Shaping a minibinder against PhaP

A tryptophan, with its broad ring and hydrogen-bonding NH, is the most distinctive kind of residue on this largely helical site. The target is the polyhydroxyalkanoic acid inclusion protein PhaP from Bacilli, and the binder is an 88-residue minibinder with two long helices.

Target sequence: MAREQVGNGVDLLWDGWLNGFKTLQSLQDDVQKKSLQAFTYQKELLDSTVATLTAIEEETKKATQDWQEKVQTSVKGISGNTQLEQVSTWLNNIQEINDKAQALSWKPSYAVLDLFVQSQNHLESTVKAAIEQQKLEREETLNKIEELTQLLKGVHKDLLVPAGV

Starting binder: SDDDDDLARLLSIVVAKAVAQGIGFQKSIYNMVKSFLLSLIEESDDEDAKPVIEEILEEFDDFVERITSRAVKRVVENPEKVAKKRAQ

Structure prediction before any mutation:
Amino acid sequence: MAREQVGNGVDLLWDGWLNGFKTLQSLQDDVQKKSLQAFTYQKELLDSTVATLTAIEEETKKATQDWQEKVQTSVKGISGNTQLEQVSTWLNNIQEINDKAQALSWKPSYAVLDLFVQSQNHLESTVKAAIEQQKLEREETLNKIEELTQLLKGVHKDLLVPAGV
Amino acid sequence: SDDDDDLARLLSIVVAKAVAQGIGFQKSIYNMVKSFLLSLIEESDDEDAKPVIEEILEEFDDFVERITSRAVKRVVENPEKVAKKRAQ
Repeated sequence: MAREQVGNGVDLLWDGWLNGFKTLQSLQDDVQKKSLQAFTYQKELLDSTVATLTAIEEETKKATQDWQEKVQTSVKGISGNTQLEQVSTWLNNIQEINDKAQALSWKPSYAVLDLFVQSQNHLESTVKAAIEQQKLEREETLNKIEELTQLLKGVHKDLLVPAGV
Repeated sequence: SDDDDDLARLLSIVVAKAVAQGIGFQKSIYNMVKSFLLSLIEESDDEDAKPVIEEILEEFDDFVERITSRAVKRVVENPEKVAKKRAQ
């Protein structure tokens, strides 16, 4: 009876410590999971940003084309007017220059975003590899700690309860 | 988190600069076109051309307002759309 009560107390002590250690490992897993969620958010924000710029560029091109068509319709409504033909020609030349200049204006912005995407992909791959390696090492260490804990429980009990004396 | 807020703020700056470069680069061209059309309305002796030039100018103002307003709206809405998606 006294020997069983001492053995139960030793078990409770070491099992409590082991459970606390396992809880710490679970908290570390949660931190790593949240770190990976940050990369998901960053990728979503970058993807949305590229989509936003693409939509702005496409809408600007369509609006420019719509206005050019209206100019041509308005000019053709008064056939043979020299001043309107000169205005139309001048506007067409300006619009052609503007279209080429506008296309070049978007390129630096897309280049900056592409660098962010490539950098984030490289960083994410590095962090994922490190997290995976840490998980494998943690699992191996936990298994060894469980084995050592069982051994130490046995030694602890033997030191507190002398055999046959 | 503070790090997520910093990234959203940085990308908002990148988007704002991208729009300024993509649309605002043309501000001087838009001002020149408008000034030219206004000068023609005031100085032209061609009474048949003036109403057509006025129509072209009005359509130009509508065009510029439309692309500017939609670009601003999309820039403002971008971080909000991502934040809503993340909260879900």

Every structure and effect here comes from comparing computed models, and none is measured. Each design mutates the baseline, the best binder so far, and its mutations are dropped unless it becomes the new baseline. Mutation positions always refer to the binder.

Problem: What happens with V to N at position 19 and I to H at position 53?

Solution: The pair is predicted to diminish binding sharply. Binder V19, in the first helix, grazes target L53, I56 and W106, while binder I53, in the second, grazes target Q83 and L84. The variant has no reliable pose. Polar groups may suit these mostly greasy surroundings poorly, but the two effects cannot be separated.

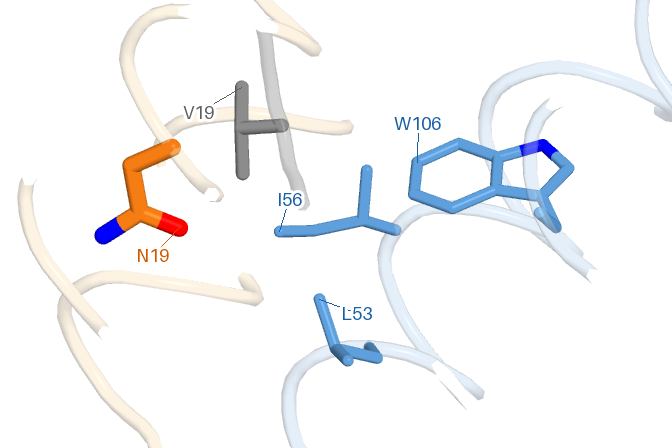
V to N at position 19, overlaid on the earlier pose near target L53, I56 and W106, with the old side chain gray, the new one orange and target residues blue. Dashes in these pictures mark polar contacts in a single prediction; some don't hold up in repeat predictions, and the text doesn't count them.

Problem: How does the binder respond to L to Q at position 7 with F to Y at position 25?

Solution: Predicted binding is essentially unchanged. In the first helix, Q7 keeps the leucine's contact with target Q42 but loses L45, and Y25 keeps target S105 but loses A101. Both positions seem to tolerate some polarity.

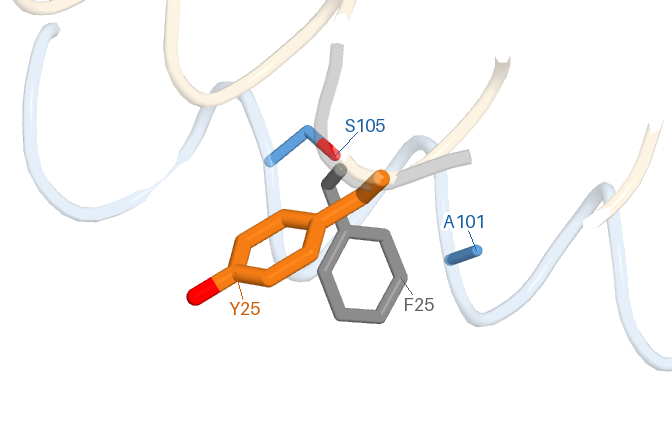
F to Y at position 25, with target A101 and S105.

Problem: What does G to Y at position 22 do?

Solution: The design performs on a par with the baseline in silico. The glycine, midway along the first helix, hardly reaches the target, whereas tyrosine lies against target Q102 and W106 and hydrogen-bonds to Q102. Binder A18 and F25 lose contact with target L53 and S105 respectively, which may offset the gain.

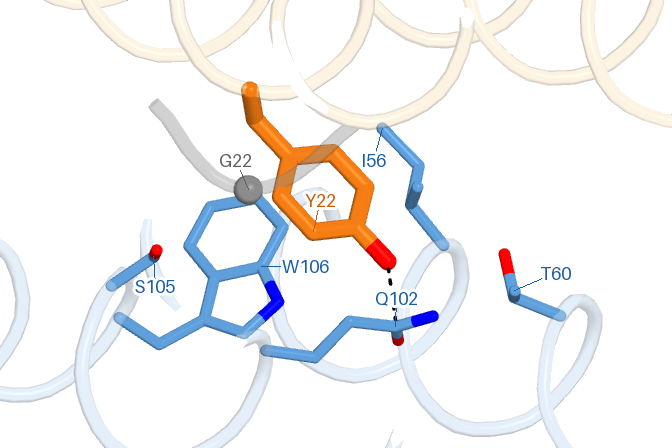
G to Y at position 22, with target I56, T60, Q102, S105 and W106.

Problem: What follows from I to M at position 23 and F to I at position 63?

Solution: The modelled interaction holds steady. Position 23 only brushes target T60 with either side chain. In the second helix, binder F63 rests on target A63, T64 and W67, while isoleucine just skims A63, so the ring appears dispensable.

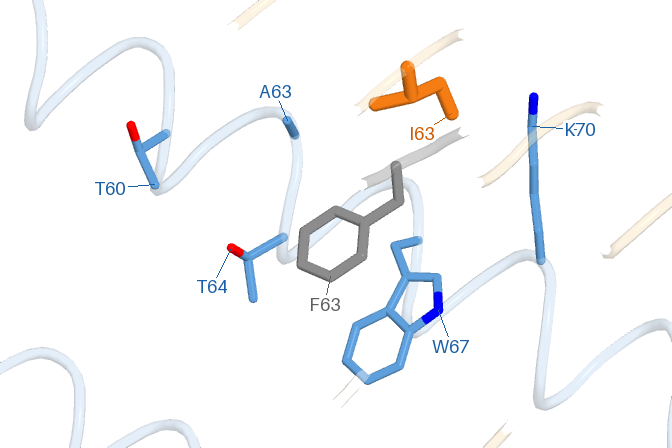
F to I at position 63, with target T60, A63, T64, W67 and K70.

Problem: How does G to A at position 22 fare alongside D to N at position 46?

Solution: The predicted effect is neutral. The new methyl group at 22 meets target W106. In the binder's loop, N46 gives up the aspartate's hydrogen bond to target N81 and only grazes I78. A gain and a loss may cancel, or neither may matter much.

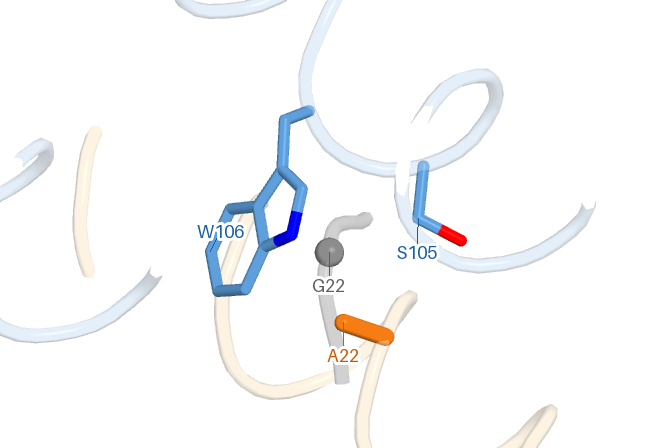
G to A at position 22, with target S105 and W106.

Problem: What comes of D to E at position 4 and L to F at position 37?

Solution: The design is predicted to bind about as tightly as the baseline. Binder E4 retains both the charge and the contact with target Y41. Further along the first helix, F37 settles against target V87, which the leucine only brushes, but binder S44 loses its hydrogen bond to target Q83.

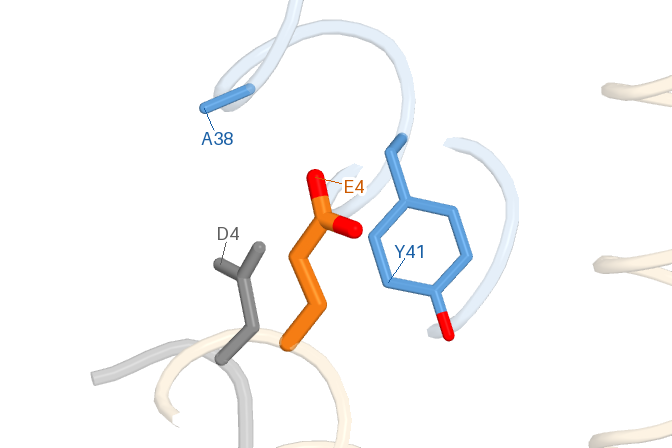
D to E at position 4, with target A38 and Y41.

Problem: What is the effect of G to Y at position 22 with V to N at position 33?

Solution: The pair is predicted to boost binding, and this design becomes the baseline. Binder Y22 lies against target T60, Q102 and W106, with a backbone hydrogen bond involving S105. Binder N33 replaces valine's nonpolar contact with target W90 by a hydrogen bond, plausibly through the ring NH. Since tyrosine alone is neutral, the gain probably needs the asparagine, either by itself or in combination.

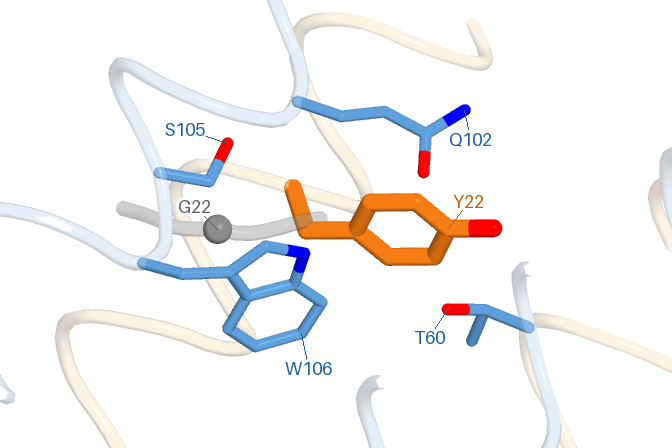
G to Y at position 22, with target T60, Q102, S105 and W106.

Problem: What happens with L to Q at position 11?

Solution: The modelled interaction gets much weaker. Binder L11, early in the first helix, sits among target L45, L46, T49 and F116. Glutamine reaches the same residues and even hydrogen-bonds to T49, though neighbouring binder L10 loses target F116. The bond probably cannot repay the cost of burying an amide in such an oily patch.

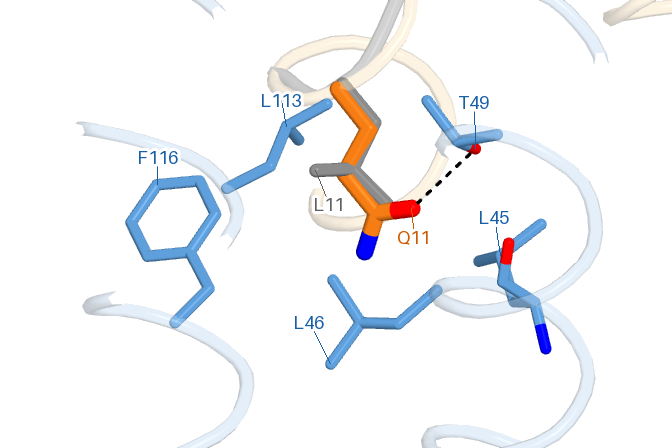
L to Q at position 11, with target L45, L46, T49, L113 and F116.

Problem: How does L to K at position 37 change things?

Solution: This design underperforms in silico. In the current baseline, binder L37 rests on target V87. Lysine finds no lasting partner, and binder L40 and A49 both lose target Q83. With phenylalanine tolerated in an earlier pair, the likely preference is for a nonpolar side chain beside the valine.

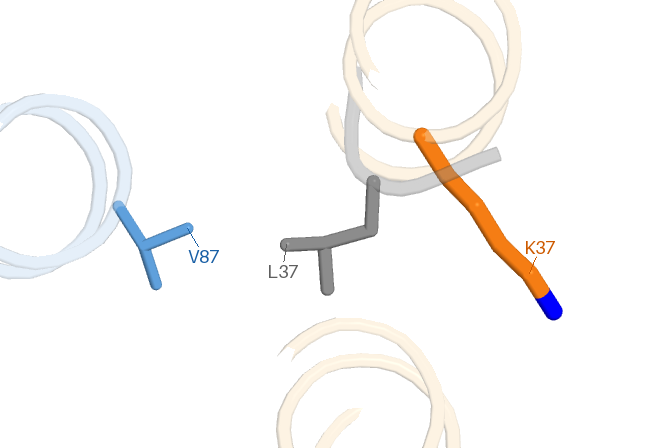
L to K at position 37, with target V87.

Problem: What does D to S at position 4 do?

Solution: The predicted effect is negative. Binder D4, near the start of the chain, now only grazes target Y41, Q42 and L45, while serine makes firmer contact with Y41, so the contacts do not explain the loss. The negative charge, which glutamate preserves, may matter.

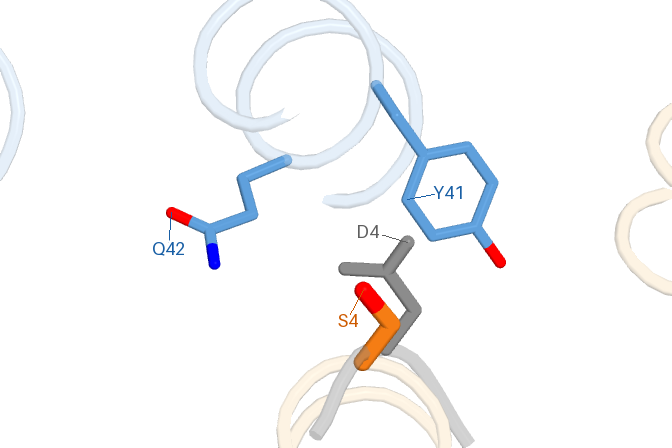
D to S at position 4, with target Y41 and Q42.

Problem: What follows from F to N at position 63?

Solution: The design is predicted to bind more tightly and becomes the baseline. Binder N63 gives up the ring's contacts with target T64 and W67, but stays against target A63 and hydrogen-bonds to its backbone. Binder I56 also gains packing and a backbone hydrogen bond with target W67. Isoleucine here brings no benefit in an earlier pair, suggesting that the amide offers more than reduced bulk.

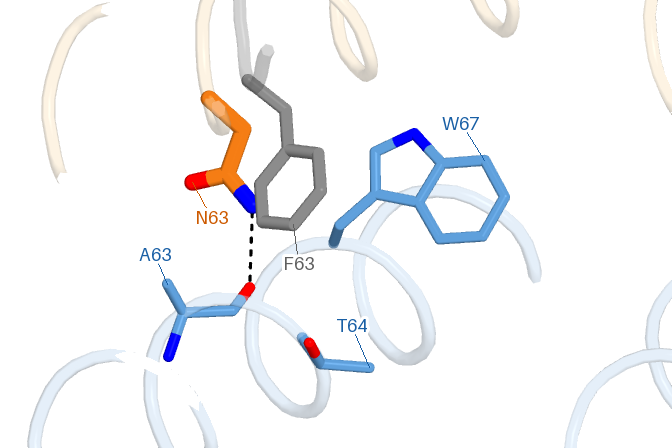
F to N at position 63, with target A63, T64 and W67.

Problem: How does the binder take I to M at position 56 with F to T at position 60?

Solution: It underperforms badly in silico. In the second helix, binder I56 and F60 both lean on target W67. M56 leaves that ring, keeping target V71 and reaching V75 and V87, while T60 still touches W67 and hydrogen-bonds to it. Binder N63 loses its bond to the target backbone. Poorer nonpolar cover of the tryptophan is a plausible cause, though neither mutation is tested alone.

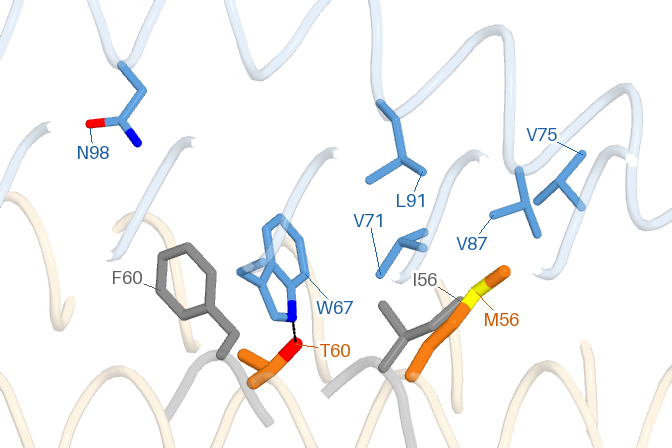
I to M at position 56 and F to T at position 60, with target W67, V71, V75, V87, L91 and N98.

Problem: What is the effect of D to K at position 48?

Solution: Predicted binding is greatly diminished. Binder D48, in the loop, has only glancing contact with target I78 and N81, yet the lysine variant yields no dependable pose. The contacts do not account for this; reversing the charge might unsettle the start of the second helix.

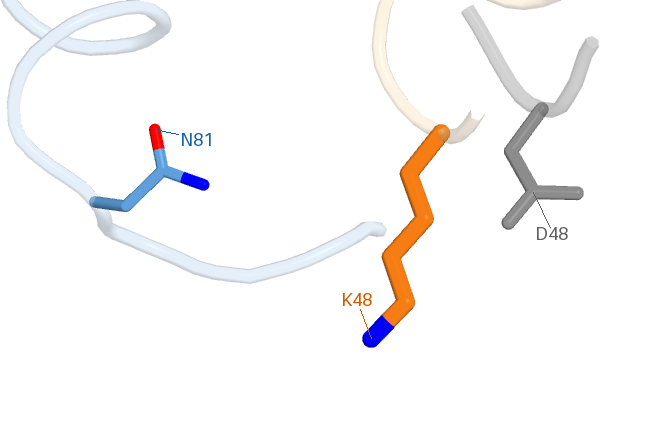
D to K at position 48, with target N81.

Problem: What comes of N to F at position 78 and K to V at position 85?

Solution: The modelled interaction gets weaker. Late in the second helix, binder N78 hydrogen-bonds to target S48, T49 and T52. Phenylalanine touches both threonines but cannot make those bonds. V85 meets target Y41, E44 and L45, where the lysine has no stable contact. The lost bonds may outweigh the added packing, although the mutations are not separated.

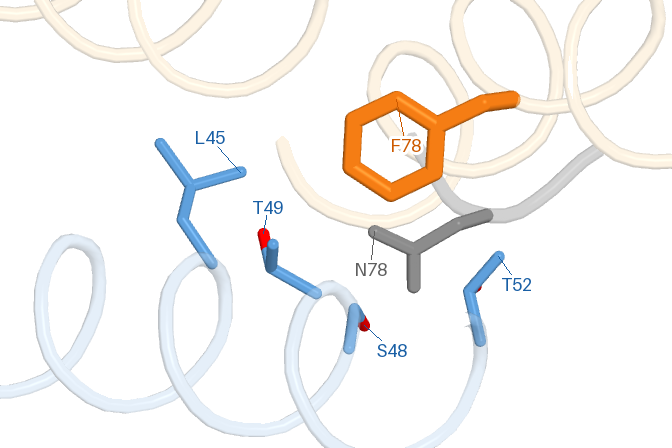
N to F at position 78, with target L45, S48, T49 and T52.

Problem: What happens with A to M at position 8 and R to L at position 86?

Solution: The predicted effect is strongly negative. Binder A8 just reaches target L45, and binder R86, near the chain's end, lies against target Y41. The variant has no trustworthy pose to inspect. Methionine might crowd the interface, or leucine might be a poor substitute for arginine beside an aromatic ring.

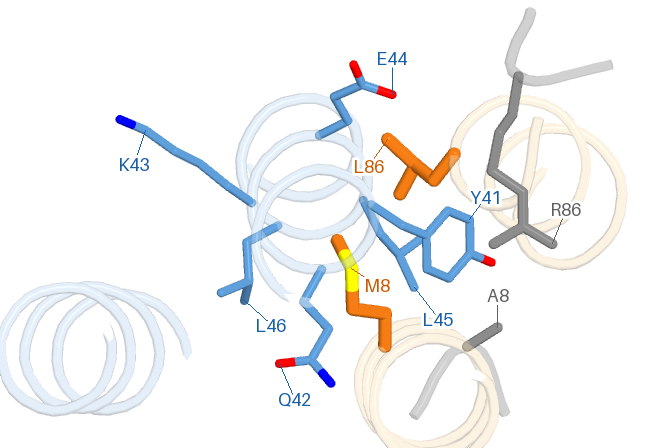
R to L at position 86 and A to M at position 8, overlaid on the earlier pose near target Y41, Q42, E44 and L45.

Problem: How does I to M at position 29 fare with V to L at position 82?

Solution: The design is predicted to bind far more weakly. Position 29 contacts target N98 either way. Binder V82 nestles against target Y41, E44 and L45, but leucine keeps only L45. Binder L11 also loses target F116, and binder V14 loses target S109 and V112. The longer leucine may shift the helices, though methionine could contribute.

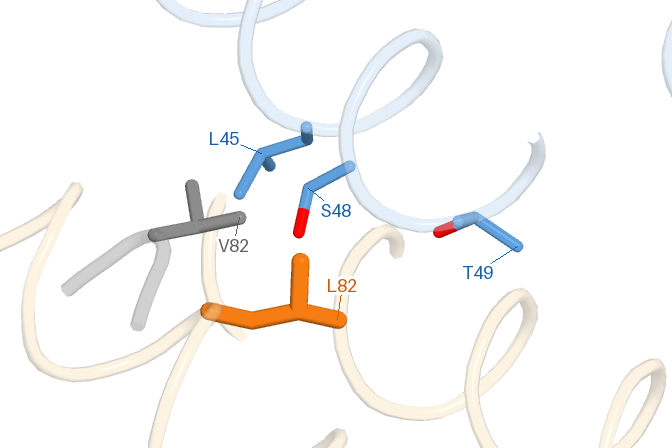
V to L at position 82, with the old binder overlaid on the new pose near target L45, S48 and T49.

Problem: What follows from L to V at position 7 and R to N at position 86?

Solution: The pair is predicted to diminish binding severely. In the baseline, binder L7 touches target Q42 and L45, and binder R86 touches target Y41. No reliable pose emerges with the shorter side chains. Both designs that replace R86 fare poorly, which hints that it matters, but each carries another mutation.

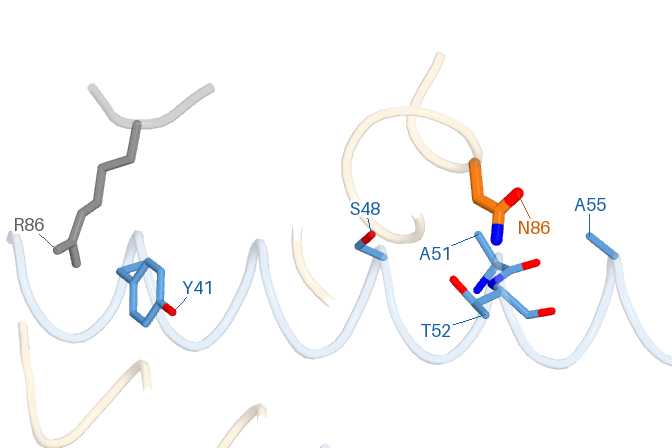
R to N at position 86, overlaid on the earlier pose near target Y41, S48 and T52.

Problem: What does A to S at position 49 do?

Solution: The modelled interaction is about as strong as before. At the start of the second helix, serine trades alanine's contacts with target Q83 and L84 for one with I78, and binder N63 loses its bond to the target backbone. Either small residue seems acceptable.

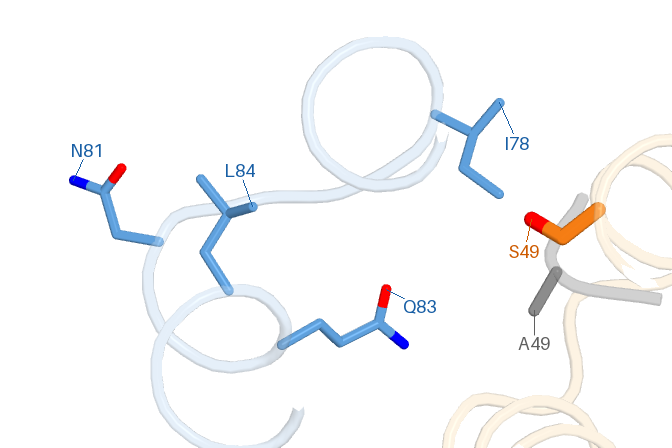
A to S at position 49, with target I78, N81, Q83 and L84.

The best design overall carries G to Y at position 22, V to N at position 33 and F to N at position 63. It is predicted to bind much more tightly than the starting binder, with a confidently modelled interface.

Final binder: SDDDDDLARLLSIVVAKAVAQYIGFQKSIYNMNKSFLLSLIEESDDEDAKPVIEEILEEFDDNVERITSRAVKRVVENPEKVAKKRAQ

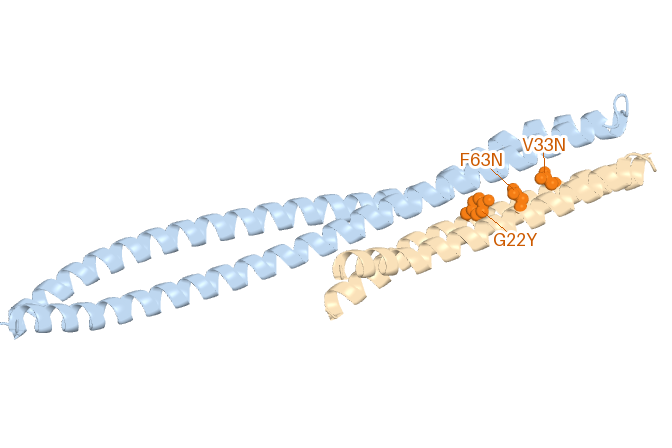
The whole final complex, with the target pale blue, the binder pale orange and side chains that differ from the start as orange spheres.

The predictions favor nonpolar side chains on the target's oily patches: leucine at binder position 11 against target L45, L46 and F116, and leucine or perhaps phenylalanine at 37 against target V87. Paired mutations suggest, less firmly, keeping binder I56 and F60 on target W67, and binder V82 and R86 by target Y41.

They favor asparagine where a hydrogen-bond partner is within reach: at binder position 63 for the backbone of target A63, at 33 for target W90 (tested only with binder Y22, which lies on target W106), and probably at 78 for target S48, T49 and T52. They also favor keeping binder D4 and D48, despite their light contacts.

The changes to avoid, on these predictions, are an amide at binder position 11, lysine at 37 or 48, serine at 4, and polar residues at 19 and 53 together. An added hydrogen bond seems to help only when it leaves the nonpolar core of the interface well covered.